A phenylalanine on the last helix of the target is the landmark of this site, with both helices of a 78-residue minibinder gathered around it. The target is an XRE-family helix-turn-helix DNA-binding transcriptional regulator from Eubacteriales. All structures and binding changes here are computed, and none is measured.

Target sequence: MMMDFAGRLKRLRIEKGYSQATLAKKITDAGQKPGEASIAKYENGRIYPNLQTAACMADCFGVSIDYLACGEKAAVVSVDGLTDEQINLMTELTRALRQQNKGRRGNPKSTPTPERQELVFKRVAQFLK

Starting binder: SGIERERRRLERRLQEHENKVAISKIVLRILAYIYSNNAAAGNRATMAEIRRLTARTTPVLRESTRQAAETARQIAAL

That landmark is target Phe121, contacted by binder Leu31 and Ile34 from helix 1 and Thr46, Glu49, Ile50 and Leu53 from helix 2. Helix 1 also runs along a hydrophobic stretch formed by target Leu89, Met90, Leu93 and Leu97. Each mutant is compared with the current lead, initially the starting binder.

K25F/E49L scores below the starting binder. Binder Lys25 on helix 1 has no persistent target contact, while Glu49 on helix 2 lies against target Phe121. Leucine might seem a natural neighbour for that ring, but the mutant cannot be placed reliably on the target, and neither substitution can be blamed alone.

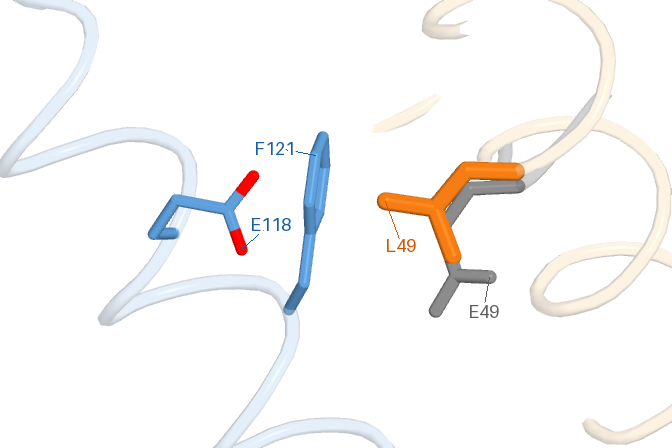
E49L overlaid on the earlier pose near target Glu118 and Phe121, with the old side chain gray, the new one orange and target residues blue. Here and below, any dashes link polar atoms that lie close in one sampled model; the text goes by what most predictions agree on, which may be fewer bonds.

K25H/Y33H is predicted to be harmless, with no real gain either. Binder position 25 stays out of the interface, and His33, further along helix 1, rests against target Gln100 as the tyrosine does. One ring seems able to stand in for the other. A hydrogen bond appears between binder Asn37 and target Thr111, but the pair is not carried forward.

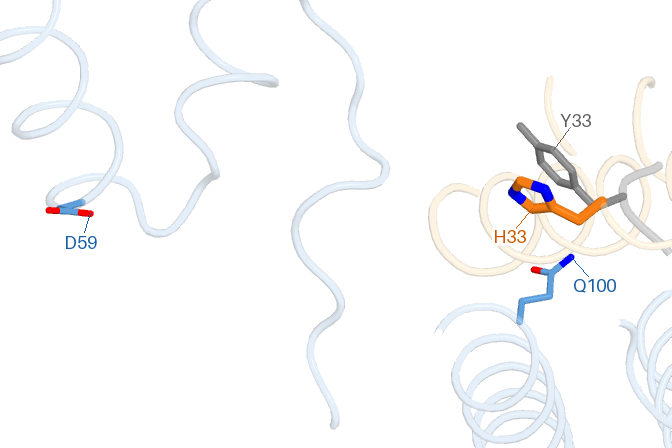
Y33H with target Asp59 and Gln100.

I50W is a poorer predicted binder. Binder Ile50 on helix 2 touches target Phe121, and with tryptophan there the model finds no dependable binding arrangement. The bulky indole probably does not fit among the side chains already surrounding that ring.

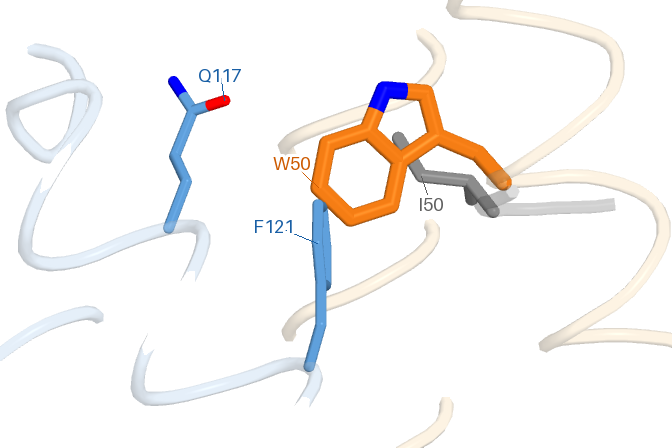
I50W overlaid on the earlier pose, with target Gln117 and Phe121.

Y33R leaves predicted affinity about where it was. The binder's arginine keeps the contact with target Gln100, which suggests that, in this background, a long polar side chain serves as well as a ring. The starting binder remains the current lead.

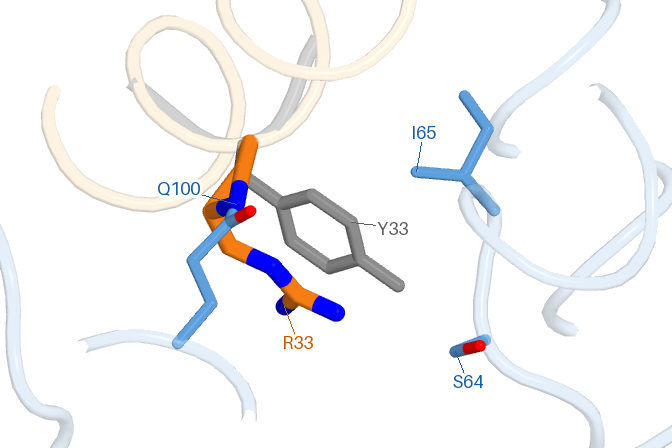
Y33R with target Ser64, Ile65 and Gln100, the old binder overlaid on the new pose.

I26L/N37T is predicted to boost binding greatly and becomes the current lead. Both substitutions lie on helix 1. Binder Leu26 keeps the isoleucine's contacts with target Met90 and Leu93 and also reaches Leu97, perhaps because branching further from the backbone suits this hydrophobic surface. Binder Thr37 sits against target Thr111 as the asparagine did, and binder Tyr33 gains a hydrogen bond to the backbone of target Ser110. Neither substitution is tested alone, so the credit belongs to the pair.

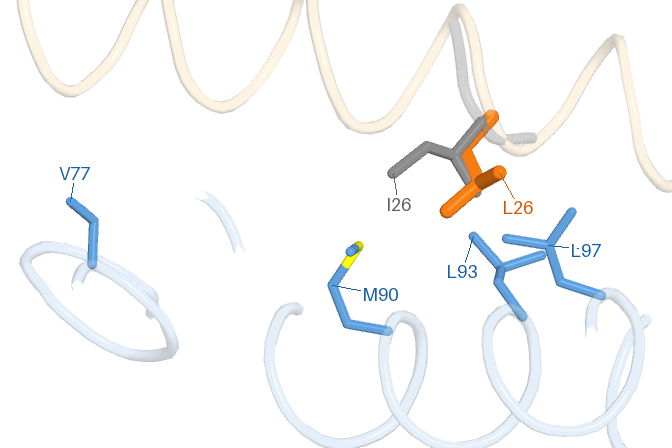
I26L with target Val77, Met90, Leu93 and Leu97.

L53Y scores far below the current lead. Binder Leu53 on helix 2 nestles against target Phe121 and Val124, whereas the tyrosine mutant has no trustworthy placement. A longer, rigid side chain ending in a hydroxyl is probably a poor match for this nonpolar space.

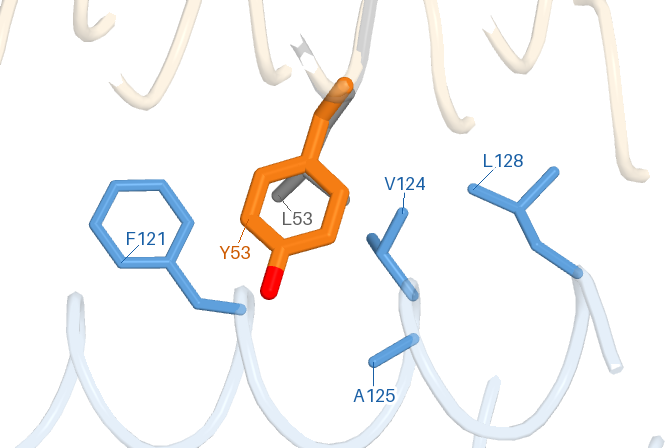
L53Y with target Phe121, Val124, Ala125 and Leu128.

With I34Q, predicted affinity is lower. Binder Ile34 on helix 1 sits against target Gln117 and Phe121, while glutamine only grazes those residues and Ala96, Pro112 and Val120. Binder Leu26 also loses target Leu97, and binder Tyr33 loses its bond to target Ser110. A flexible amide appears to fill this mostly hydrophobic pocket poorly.

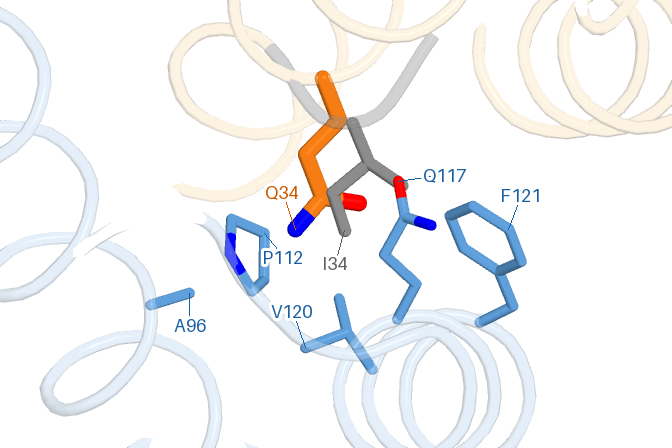
I34Q with target Ala96, Pro112, Gln117, Val120 and Phe121.

K20L/I30N is predicted to be very harmful. On helix 1, binder Lys20 only brushes target Gln86 and Phe127, but Ile30 is seated against target Leu93, Ala96 and Leu97. The mutant gives no reliable complex. Putting a polar asparagine on that hydrophobic patch is the likelier cause, although the pair does not separate the two effects.

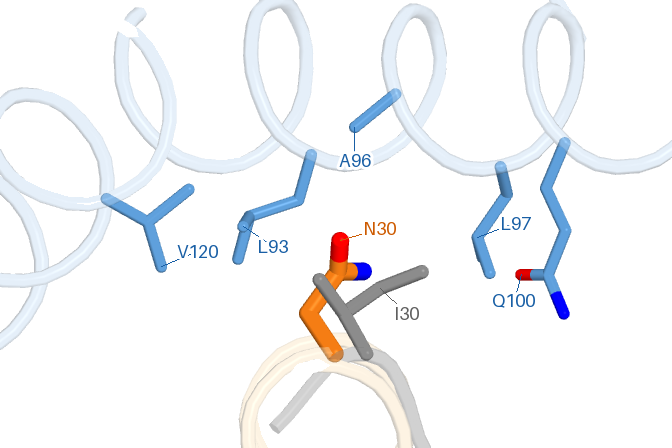
I30N with target Leu93, Ala96, Leu97, Gln100 and Val120.

Y33L is predicted to diminish binding. In the current lead, binder Tyr33 hydrogen-bonds to the backbone of target Gln99 and Ser110 and lies against Gln99, Gln100 and Pro112. A leucine side chain cannot make those bonds and only skims target Leu97, which binder Leu26 no longer contacts. Hydrophobicity alone seems insufficient at this more polar edge of the site.

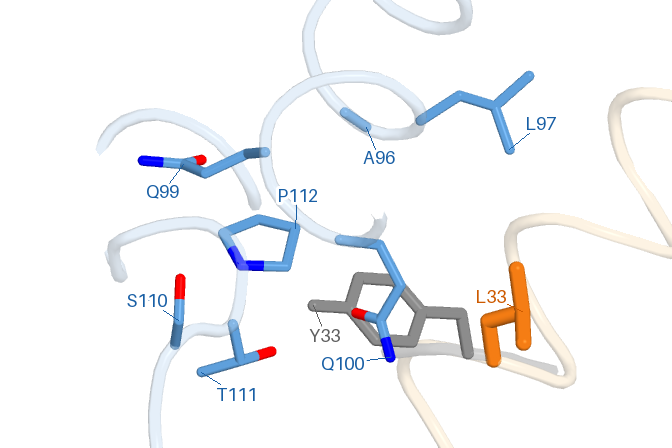
Y33L with target Ala96, Leu97, Gln99, Gln100, Ser110, Thr111 and Pro112.

Y33Q also scores below the current lead. The binder's glutamine forms a hydrogen bond to target Gln100, but gives up the tyrosine's backbone bonds and ring packing. Histidine and arginine were tolerated here in the starting binder, where Tyr33 lacked those bonds, so the tyrosine may matter more once I26L/N37T is present.

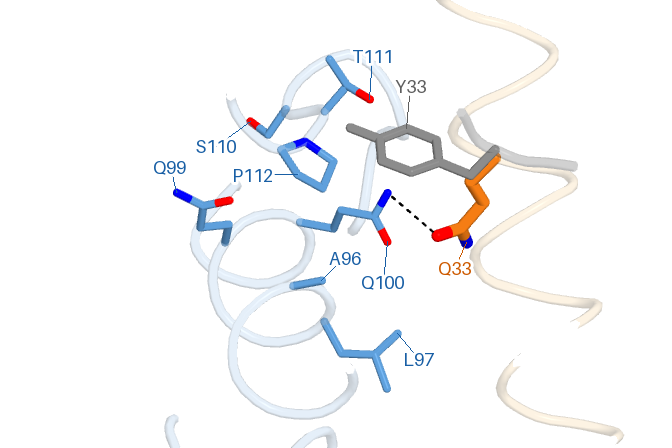
Y33Q with target Ala96, Leu97, Gln99, Gln100, Ser110, Thr111 and Pro112.

I30K is a much poorer predicted binder. It replaces the binder isoleucine that faces target Leu93, Ala96 and Leu97, and no convincing complex results. Burying a charge among nonpolar side chains is costly, which is the likely explanation. This single substitution also strengthens the suspicion that I30N hurt the earlier pair.

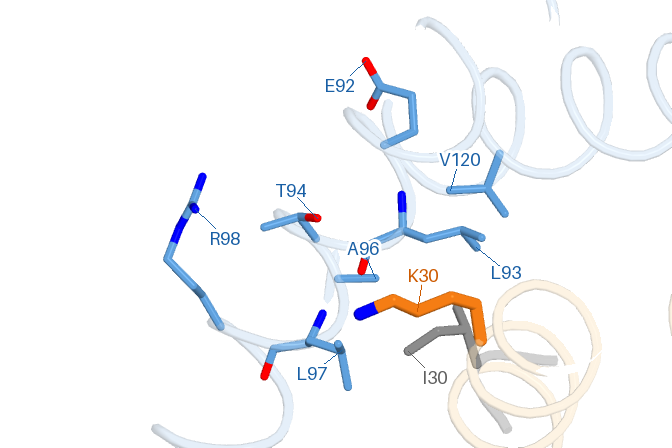
I30K overlaid on the earlier pose, with target residues including Leu93, Ala96, Leu97 and Val120.

Predicted affinity is lower for K20M/R29K, both on helix 1. Binder Met20 makes firmer contact with target Phe127 than the lysine does. Binder Arg29 lies against target Leu97, close to the like charge of target Arg104, whereas Lys29 has no lasting contact. On helix 2, binder Val60 loses target Leu128. The lost packing may outweigh the gain, but the effects of the two substitutions cannot be separated.

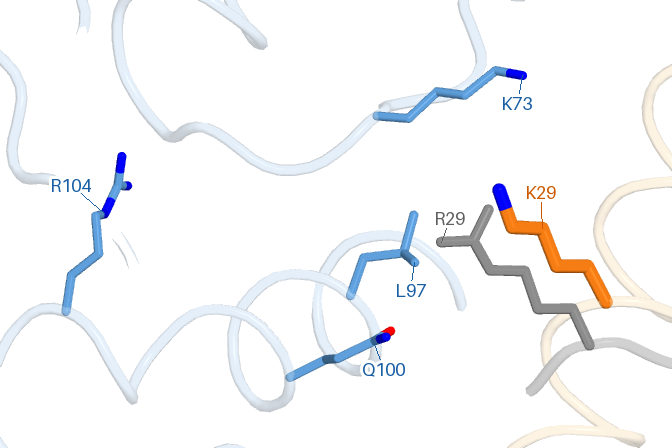
R29K with target Lys73, Leu97, Gln100 and Arg104.

I34F scores above the current lead and is carried forward alongside I26L/N37T. Binder Phe34 keeps target Gln117 and Phe121 and adds Ala96, Pro112 and Val120, the same set that glutamine only grazed. A large nonpolar ring plausibly fills space that isoleucine leaves empty. The neighbours adjust too: binder Thr37 shifts from target Thr111 to Pro112, and binder Val27 loses target Leu89.

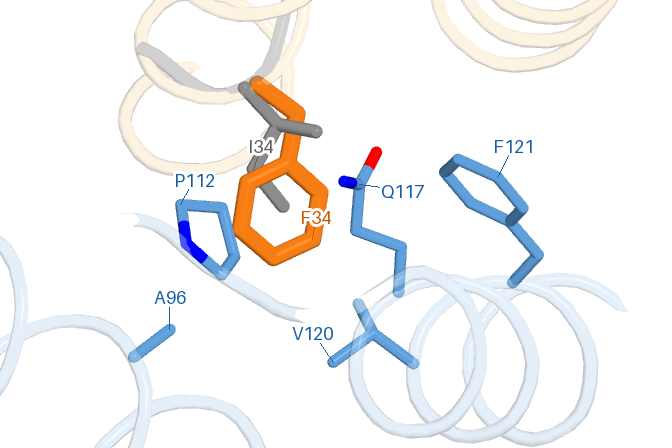
I34F with target Ala96, Pro112, Gln117, Val120 and Phe121, the old binder overlaid on the new pose.

A22Q/T57Y is predicted to diminish binding sharply. Binder Ala22 on helix 1 has no consistent target contact, and Thr57 on helix 2 lightly touches target Val124 and Leu128. The mutant cannot be positioned with confidence. Tyrosine may crowd the target helix, as suspected for L53Y, but a contribution from A22Q cannot be excluded.

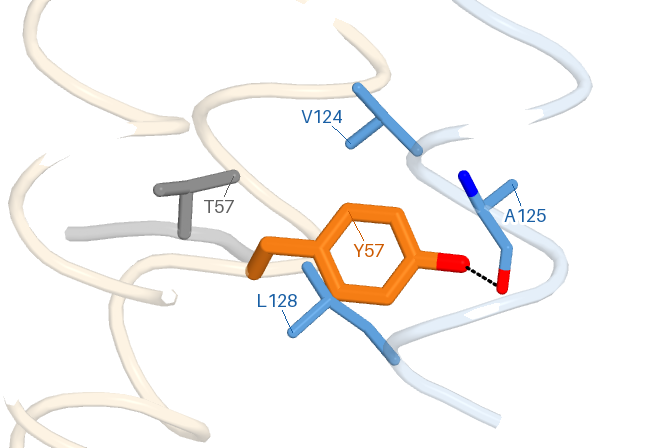
T57Y with target Val124, Ala125 and Leu128.

I30V is predicted to be helpful and joins the current lead. Binder Val30 touches target Leu93, Ala96 and Leu97 just as isoleucine does, so the contacts do not explain the gain. Valine stays nonpolar, unlike asparagine or lysine, and being one carbon smaller might ease the fit one helical turn from binder Phe34.

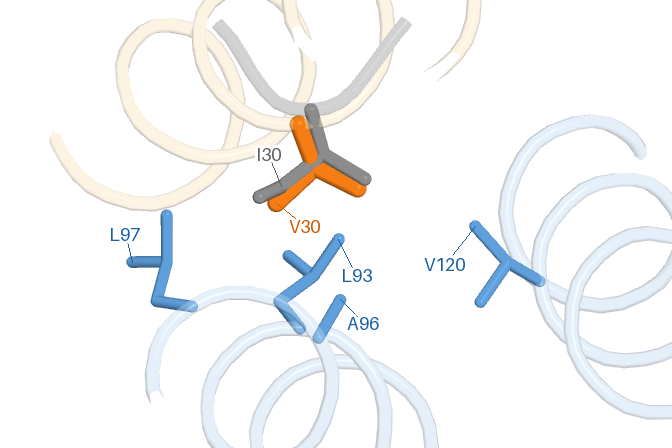
I30V with target Leu93, Ala96, Leu97 and Val120.

For N19D/I23K, predicted affinity is far lower. On helix 1, binder Asn19 hydrogen-bonds to the backbone of target Gly81 and touches Leu82, while binder Ile23 sits among target Gln86, Leu89, Met90 and Phe127. The mutant yields no credible bound arrangement. Aspartate lacks asparagine's hydrogen-bond donor and lysine brings charge into a largely nonpolar pocket, so either or both could be responsible.

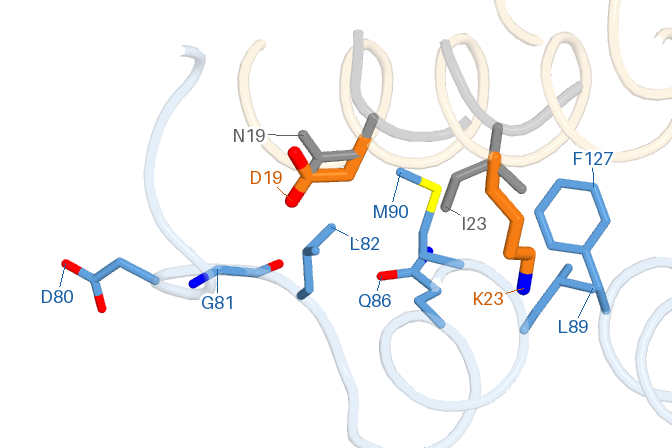
N19D/I23K overlaid on the earlier pose, with target Asp80, Gly81, Leu82, Gln86, Leu89, Met90 and Phe127.

The best design overall is I26L/I30V/I34F/N37T, which scores far above the starting binder and has a confidently predicted interface.

Final binder: SGIERERRRLERRLQEHENKVAISKLVLRVLAYFYSTNAAAGNRATMAEIRRLTARTTPVLRESTRQAAETARQIAAL

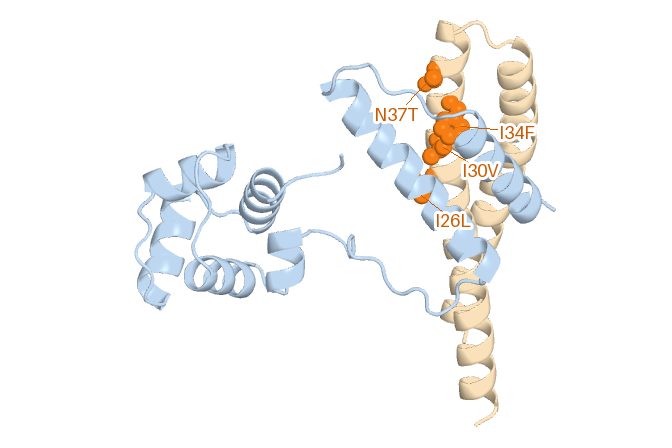
The whole final complex, with the target pale blue, the binder pale orange and side chains that differ from the start as orange spheres.

For this target, the predictions favor a hydrophobic face on binder helix 1 with side chains sized to each position. Ile23 covers the area around target Leu89, Met90 and Phe127. Binder position 30 does best with a small nonpolar valine against target Leu93, Ala96 and Leu97, while position 34 does best with phenylalanine in the pocket beside target Val120 and Phe121. Binder Leu26 and Thr37 are favored as a pair, although Leu26 retains only target Met90 in the final model.

At the edges, the predictions favor keeping binder Tyr33 against target Gln100 and Pro112, even though its backbone hydrogen bonds do not persist in the final model. Binder Asn19 and Asn38 supply hydrogen bonds to target Gly81 and Gln117 respectively, but neither is tested alone. On helix 2, binder Ile50 and Leu53 provide medium-sized aliphatic packing against target Phe121, and binder Arg56, Thr57 and Val60 cover target Leu128.

The predictions argue against polar or charged side chains on the hydrophobic face, most clearly at binder positions 30 and 34 and probably at 23. They also argue against large aromatics on helix 2, at positions 50 and 53 and possibly 57. Among the substitutions tried, a new aromatic ring improves predicted binding only at position 34, where the target appears to have room for it.